User: The target is the DNA polymerase beta domain region of a Chloroflexota protein: MGADISFDTIFADTPVVVAWLFGSRAGGRVHARSDFDIAVLFAPETTREERARWRLELIGRLSAAYRSDAIDLAVLNDAPPLLRYEALRPRHVLYNRNDEERVAFEVRTMQEWFDWAPRYRRMLRARMKQFAEGNVRLGP

The starting minibinder is: MKSILEILDLLEEKLDESENEEKSVYEILIEVAEEVFDDDETEEFEDSLSEKLSEIFNDNGSISDEEIAIAQFDFFVKFLEENGYSLN

The two are predicted to dock like this:
């Protein structure tokens, strides 16, 4: 399935600068019900409203290309640092219009992650302690 | 079969290891799953965790990284409970 997809055809007439594959399919753990987790970075001049409209359009295009309704599309322009890091971690690039912009974004994302990661881990440890003490209601 | 608290001790151990300082919580949760679950359970967990993150991002574009971290942890424990692990 993936070998036949032309990401140039999907993205070239859009403001997408880079697209990545992430999640279980980037790690090679694939089964019939696995989602296709795709992350995109739009050109900086796009508005949030434009990116939301493009997200819906691109989900449709990707669903047709993969012959699957299990497509999730993350817009990295609007994502918090943790989600940016998770999307980039596998380094699986699907589409790239501009190497310099891609590398700059990846570097900024890694820098933000390293600055934030100690705080994130501290929050996780606090949650674990609360759970072990019986003082937490788990979220949905 | 390990208890949930024993599994959380493993998670805390991995968080404290210097070699893991650059890994995300997602990566570390998958490594814990690999040590605790069989291959089928690990695949199910990874798919479900990825879907949960996508839901959070798509439904709550303004959600903080702290709220995301809490949601990842809560999802992990719920997954353990649903798969028959007991607290102790």
């Amino acid at each position: 399935m993936g070998a036949d997809i032309s990401f140039d055809t999907i993205f070239a007439d859009t403001p997408v600068v880079v697209a990545w594959l992430f999640g279980s399919r980037a790690g090679g753990r694939v089964h019939a019900r696995s989602d296709f987790d795709i992350a995109v970075l739009f050109a900086p001049e796009t508005t949030r409203e434009e990116r939301a409209r493009w997200r819906l359009e691109l989900i449709g295009r990707l669903s047709a290309a993969y012959r699957s309704d299990a497509i999730d599309l993350a817009v990295l322009n609007d994502a918090p640092p943790l989600l940016r890091y998770e999307a980039l971690r596998p380094r699986h690039v699907l589409y790239n219009r501009n190497d310099e912009e891609r590398v700059a974004f990846e570097v900024r994302t890694m820098q933000e992650w390293f600055d934030w990661a100690p705080r994130y881990r501290r929050m996780l440890r606090a949650r674990m302690k609360q759970f072990a003490e019986g003082n937490v209601r788990l979220g949905p | 079969m390990k208890s949930i608290l024993e599994i959380l001790d493993l998670l805390e151990e991995k968080l404290d290891e210097s070699e893991n300082e650059e890994k995300s919580v997602y990566e570390i949760l998958i490594e814990v799953a690999e040590e605790v679950f069989d291959d089928d359970e690990t695949e199910e967990f990874e798919d479900s965790l990825s879907e949960k993150l996508s839901e959070i991002f798509n439904d709550n574009g303004s959600i903080s990284d702290e709220e995301i971290a809490i949601a990842q942890f809560d999802f992990f424990v719920k997954f353990l409970e649903e798969n028959g692990y007991s607290l102790n």

Advisor: All structures and binding outcomes here are computed predictions, not laboratory measurements.

User: Binder D16, in helix 1, forms a salt bridge with target R125, and loop residue E21 grazes target R121. Does D16S/E21K leave predicted binding unchanged?

Advisor: No, predicted binding falls sharply, with no reliable pose. Removing two acids and adding a lysine beside these arginines probably spoils the charge match, though the replacements cannot be judged separately. The starting design remains the parent.

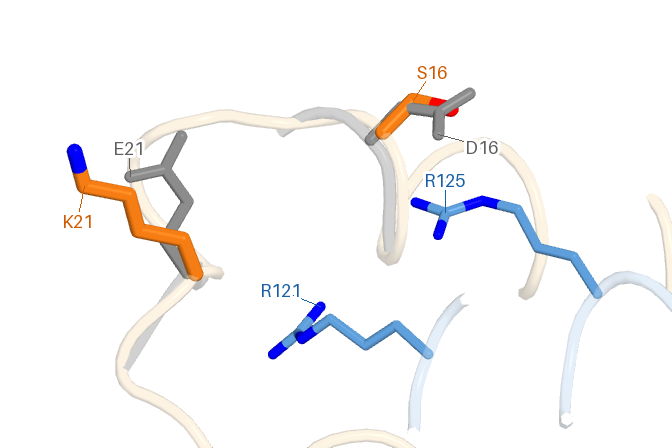
D16S/E21K is overlaid on the parent's pose near R121 and R125, with old side chains gray, new ones orange and target residues blue. Only one of the repeated predictions is pictured each time, with dashes for its possible hydrogen bonds; the text goes by what most predictions agree on, which may be fewer bonds.

User: D65, in binder helix 4, rests against target P80, P81 and W116. Any predicted binding benefit from D65S?

Advisor: Yes, a predicted benefit, and this becomes the parent. S65 hydrogen-bonds to the backbone of target L82. A small, neutral hydroxyl probably suits this nonpolar patch better than a charge.

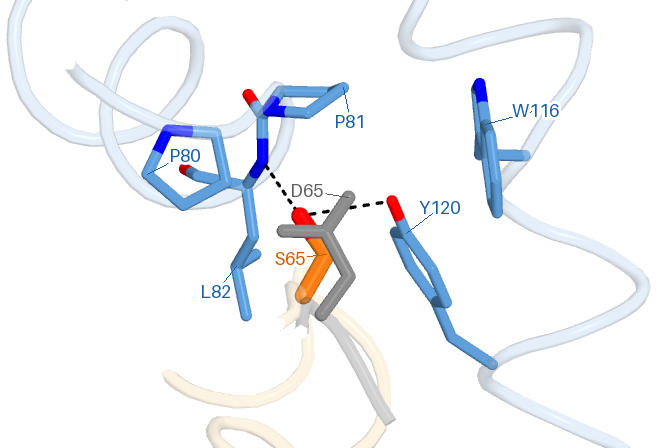
D65S is shown with target P80, P81, L82, W116 and Y120.

User: E55, in binder helix 3, has no lasting target contact. Explain whether E55K gains or loses predicted affinity.

Advisor: Neither; predicted affinity is conserved, and the parent stays. K55 also makes no steady contact, which likely explains why reversing the charge is tolerated.

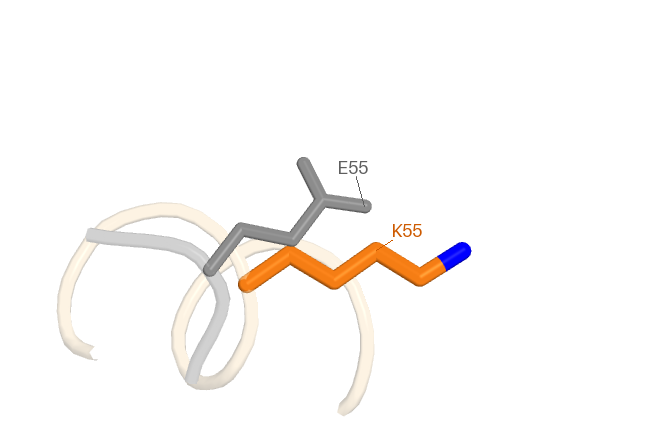
E55K is shown with no target residue near enough to draw.

User: E27, in binder helix 2, lies against target R89 in a salt bridge. Is E27Y expected to bind less well than the parent?

Advisor: Yes, weaker binding is predicted, so the parent stays. Y27 only brushes target E86 and R89. The ring apparently cannot make up for the lost charge pair.

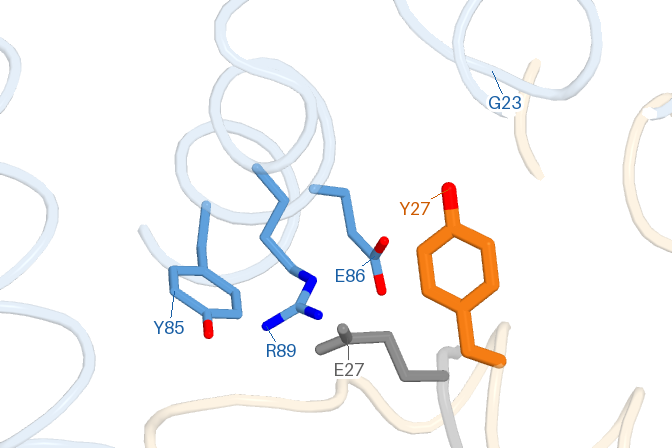
E27Y is shown with target G23, Y85, E86 and R89.

User: Binder E12 pairs with target R125 and touches M128. In the loop, K23's backbone bonds to target R121, while S24 touches target Y85 and bonds to E86. Binder I68 contacts target L82 and L83. Is E12D/K23L/S24N/I68M harmful or helpful?

Advisor: Very harmful, by prediction, and it is dropped. D12 and M68 keep their partners, and L23 settles against target W113, A117 and R121. N24 loses the E86 bond, and binder E22 leaves target Y85 and F114. A rearranged loop may be responsible, but no replacement is isolated.

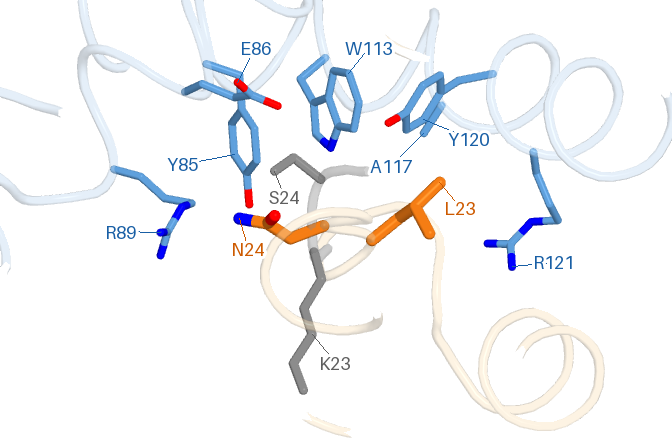
K23L and S24N are shown with target residues including Y85, E86, W113 and R121.

User: Binder S18 bonds to target R121, E66 lies on target W116 and M123, and K78 bonds to the target backbone at G139 and P140. After changing these and the R125 partner with E12M/S18Q/E66D/K78E, does predicted binding go down?

Advisor: No, it is predicted to stay level, and the parent is kept. Q18 and E78 lose their contacts. M12 lies against target L124, R125 and M128, while D66 bonds to target W116 and forms a salt bridge with R119. Gains may offset losses.

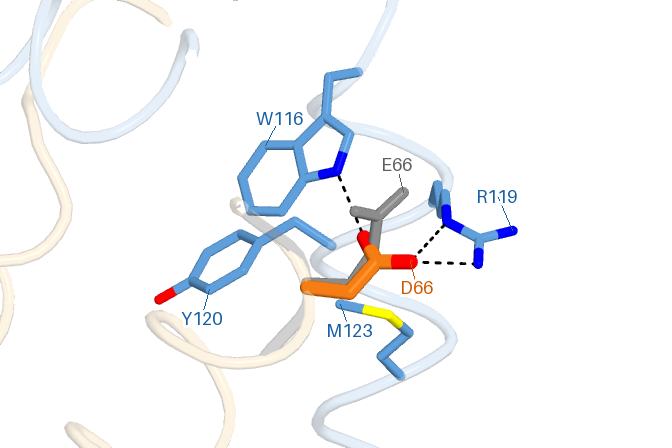
E66D is shown with target W116, R119, Y120 and M123.

User: Binder E22 bonds through its backbone to target Y85 and touches F114. Binder N58 bonds to target R55, I70 touches target R127, and E66 sits on W116 and M123. Does E22G/N58Y/E66D/I70E leave computed binding unchanged?

Advisor: No, predicted binding drops steeply, so the parent stays. The pose shifts: G22 loses contact, Y58 meets target R91, R102 and E106, and D66 and E70 pair with target R119 and R127. A floppier loop or the bulky tyrosine could be responsible; new salt bridges do not rescue the design.

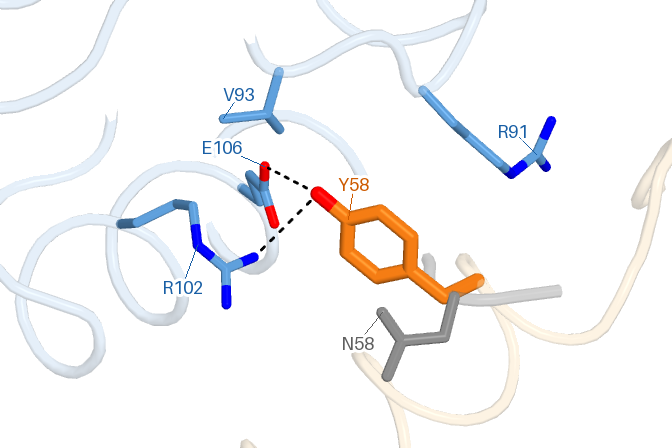
N58Y is shown near target R91, V93, R102 and E106, with the parent overlaid on the new pose.

User: T42, in binder helix 3, just grazes target R29. Any benefit from T42V?

Advisor: No predicted benefit, no harm, and no change of parent. The similarly sized valine also only grazes R29, so the hydroxyl seems to matter little.

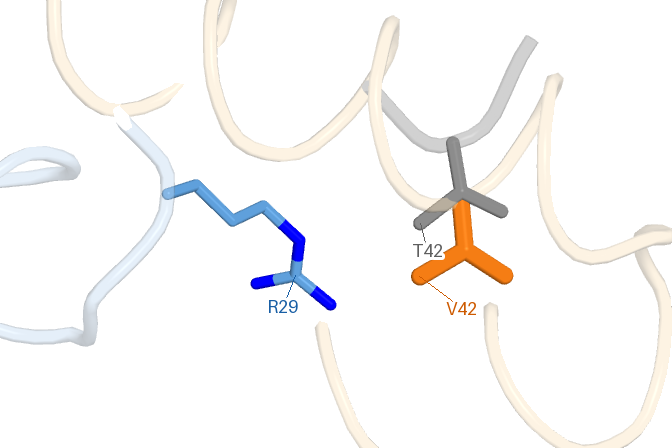
T42V is shown with target R29.

User: Binder S18 bonds to target R121, E27 and E34 pair with target R89 and R29, and E66 contacts target W116 and M123. Explain whether S18Y/E27D/E34Y/E66I gains or loses modelled affinity.

Advisor: It loses much predicted affinity and is discarded. Y18 keeps only a backbone bond, Y34 loses the salt bridge, D27 retains its own, and I66 adds contact with target Y120. Stripping acids from an arginine-rich interface plausibly hurts, though the blame cannot be divided.

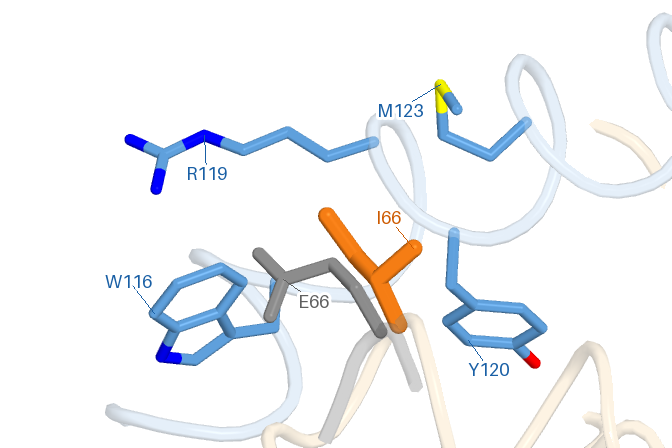
E66I is shown with target W116, R119, Y120 and M123.

User: E12, in binder helix 1, contacts target R125 and M128, and S50, in helix 3, hydrogen-bonds to target D37. Is E12K/S50V expected to bind less well than the parent?

Advisor: Yes, weaker binding is predicted, and the parent stays. The pose moves, leaving K12 barely reaching its old partners and V50 skimming target V103, A104 and V107. Lysine may be repelled by R125, and valine has no hydroxyl to offer D37.

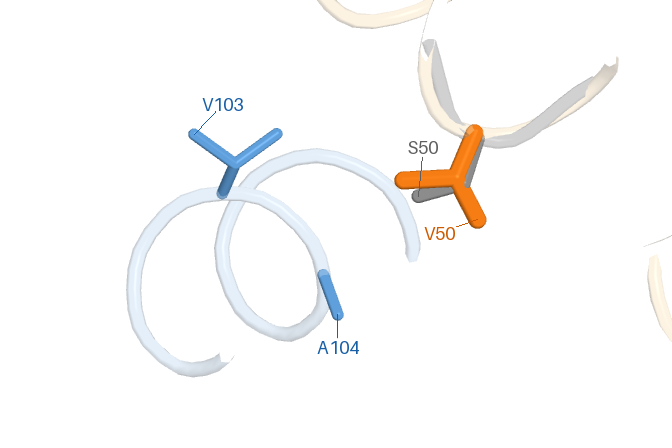
S50V is shown near target V103 and A104, with the parent overlaid on the new pose.

User: Binder E43 touches target H31, and E46 pairs with target R29. Binder F57 nestles against target F22, A74 and L83, and F73 against target L124, R127, M128 and F131. Is E43Q/E46F/F57Y/F73E harmful or helpful?

Advisor: Severely harmful, the prediction suggests, and it is not kept. No trustworthy pose emerges. Putting a charge into the hydrophobic patch around F73 is a likely cause, but the lost salt bridge or Y57's hydroxyl could contribute.

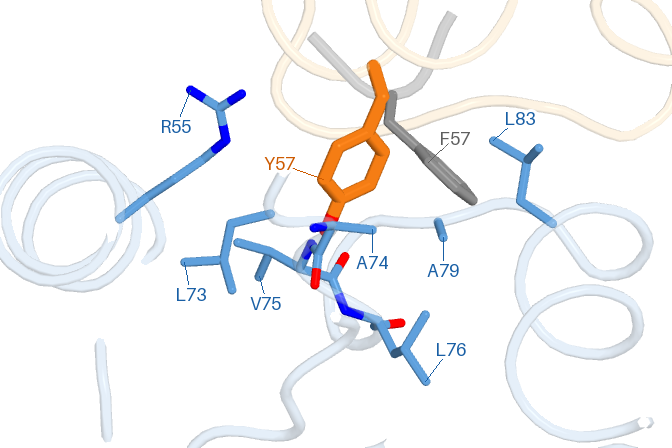
F57Y is overlaid on the parent's pose among target residues including A74, L76, A79 and L83.

User: S54, in binder helix 3, bonds to target D37 and D72, and E66 rests on target W116 and M123. After S54A/E66D, does computed binding go down?

Advisor: Yes, predicted binding goes down, so the parent stays. A54 touches D72 but bonds to neither aspartate, and D66 contacts only M123. Since E66D also appeared in a neutral step, the missing hydroxyl is the likelier cause.

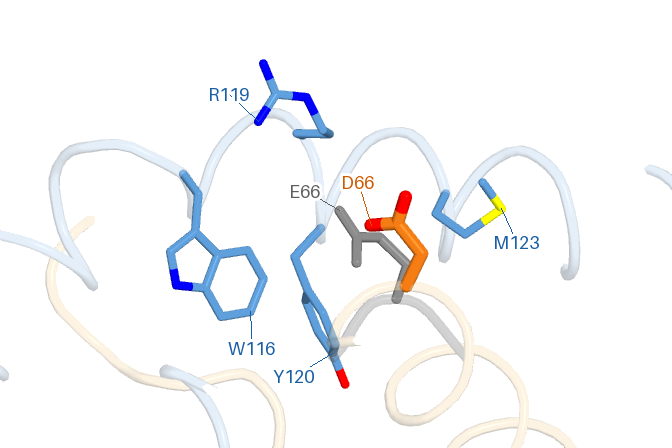
E66D is shown beside target W116, R119, Y120 and M123.

User: Binder E27 pairs with target R89, and E66 touches target W116 and M123. Does E27W/E66I leave predicted binding unchanged?

Advisor: No, computed binding declines, and the parent is retained. W27 bonds to target E86 and leans on R89, while I66 touches target W116, R119 and M123. As with E27Y, losing the salt bridge probably costs something, though I66 may too.

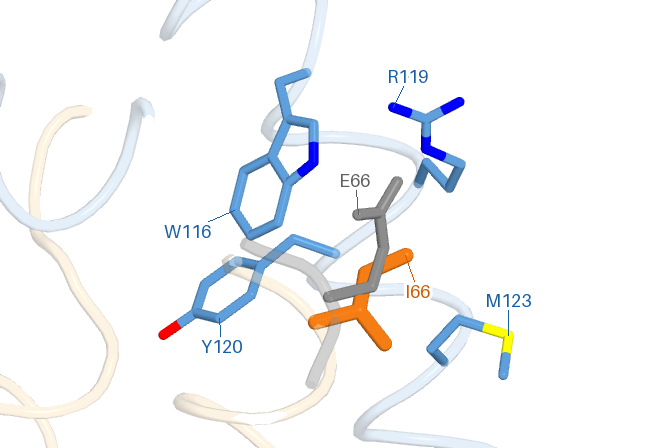
E66I is shown beside target W116, R119, Y120 and M123.

User: Any benefit from E66L alone, at that helix 4 position against target W116 and M123?

Advisor: None. It is a predicted liability and is dropped. L66 adds contact with target R119 and Y120, but binder S18 and S50 lose side-chain hydrogen bonds elsewhere. With R119 nearby, an acid may suit this position better than a hydrophobic group.

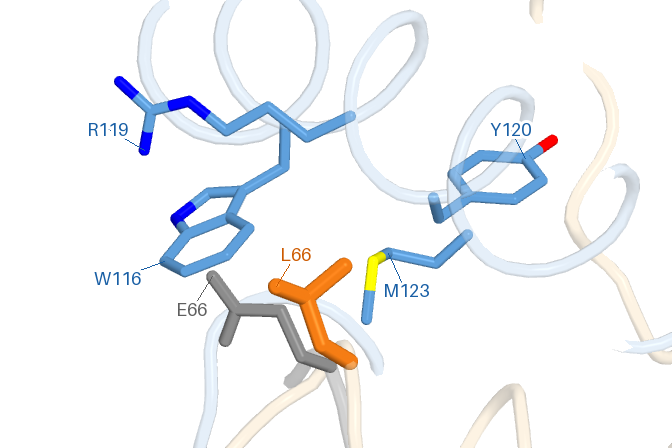
E66L is shown with target W116, R119, Y120 and M123.

User: Binder loop residue E22 touches target F114 and bonds through its backbone to Y85. Explain whether E22A gains or loses computed affinity.

Advisor: Neither; predicted affinity holds, and the parent stays. A22 keeps both contacts and adds a backbone bond to target W113. The backbone seems to matter more here than the charge.

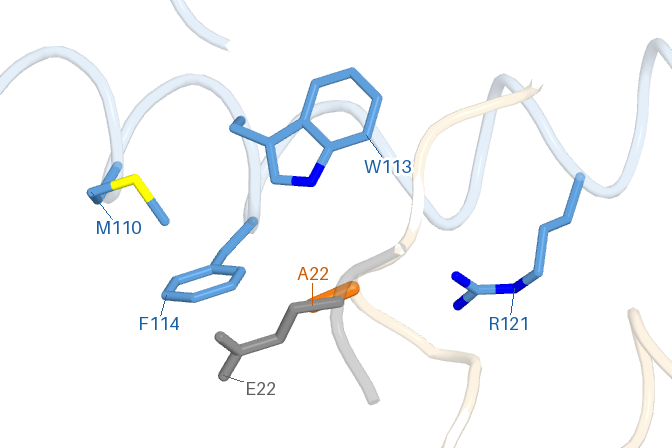
E22A is shown with target M110, W113, F114 and R121.

User: In binder helix 2, V25 touches target L124, and Y26 skims target G23, S24, E86 and R89. Binder E51 has no steady partner, and E66 lies on target W116 and M123. Is V25L/Y26S/E51D/E66D expected to bind less well than the parent?

Advisor: No, better binding is predicted, and this becomes the parent. L25 spans target Y120 and L124, S26 bonds to E86 through backbone and side chain, and D66 pairs with target R119. These gains plausibly outweigh D51 sitting near the like-charged target D35, though none can claim the credit alone.

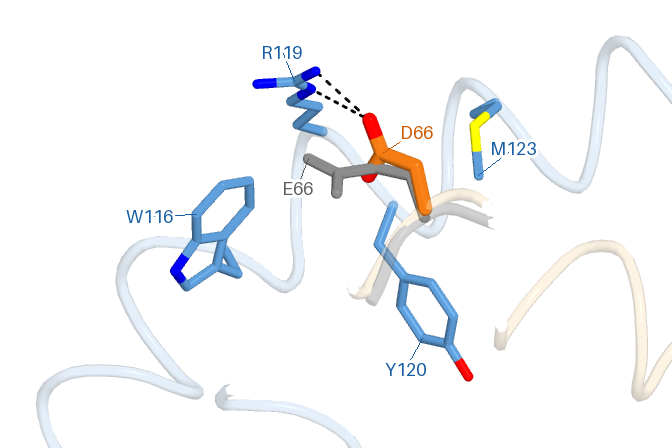
E66D is shown among target W116, R119, Y120 and M123.

User: Binder S26 now bonds to target E86, and loop residue N60 hardly reaches target R48. Is S26T/N60Y harmful or helpful?

Advisor: Neither, by prediction, so the parent stays. T26 keeps the side-chain bond to E86 but loses the backbone one. Y60 bonds to the backbone of target V75 and lies against V75, D78, A79, P80 and L83. The contacts do not explain why this brings no gain.

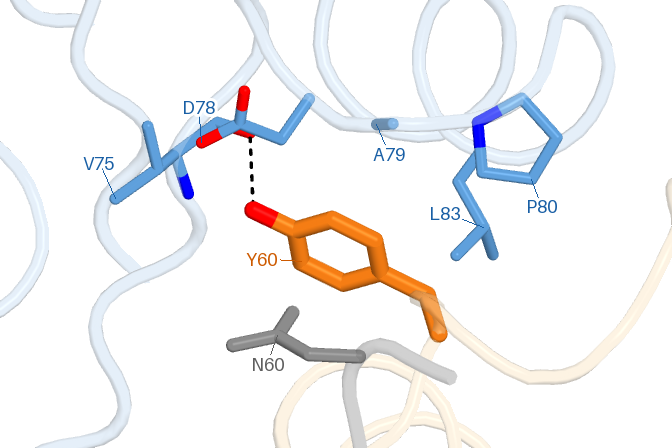
N60Y is shown with target V75, D78, A79, P80 and L83.

User: Binder loop residue K23 now only brushes target Y85, R89 and W113, while I68, in helix 4, contacts target P80, L82 and L83. After K23L/I68A, does modelled binding go down?

Advisor: No, predicted binding goes up, making this the parent. L23 remains peripheral and A68 touches only L83, while binder helix 1 gains contacts with target Y120, R125 and M128. Less bulk at 68, or less positive charge near R89, may let the binder seat better. K23L also appeared in a much poorer variant, so its own effect is uncertain.

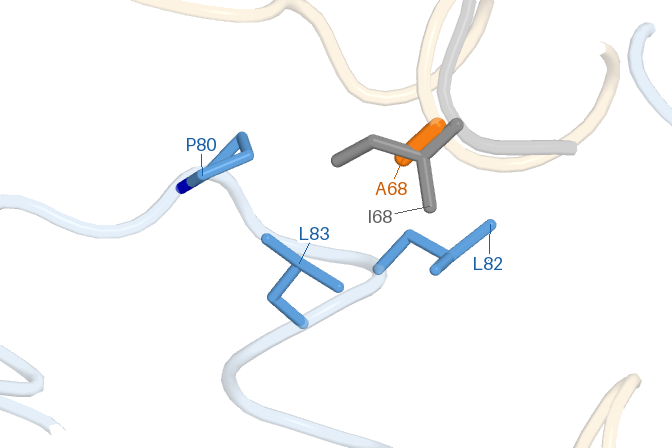
I68A is shown with target P80, L82 and L83.

User: Which design is best overall, and what does this target want?

Advisor: The best carries K23L/V25L/Y26S/E51D/D65S/E66D/I68A, with a confidently modelled interface and far better predicted binding than the start: MKSILEILDLLEEKLDESENEELSLSEILIEVAEEVFDDDETEEFEDSLSDKLSEIFNDNGSISSDEAAIAQFDFFVKFLEENGYSLN

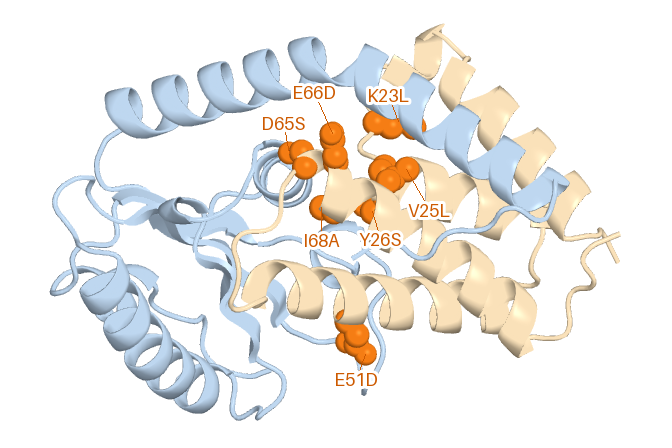
The final complex is shown with the target pale blue, the binder pale orange and side chains changed from the start as orange spheres.

The predictions favor hydrophobic side chains at binder positions 4, 8, 11, 15, 25, 73 and 77, covering target Y120, L124, M128 and F131, with binder F57 against target A74, L76 and L83. Most of this rests on modelled contacts, not individual replacements.

Around that core, they favor acids at binder 16, 27, 46, 66 and 74, facing target R125, R89, R29, R119 and R127. Small hydroxyl side chains suit binder 26, 50 and 54, opposite target E86, D37 and D72. Beside target L82 and L83, they favor serine at binder 65, the only gain from a single replacement, and possibly alanine at 68. Binder 22 accepts alanine, and 42 and 55 tolerate the changes tried.

The predictions argue against aromatics at binder 27 and hydrophobic residues at 66. Less certainly, they disfavor lysines beside target R121 and R125, a charge at binder 73, and removing the hydroxyls at 50 and 54. Extra contacts alone do not ensure better predicted binding.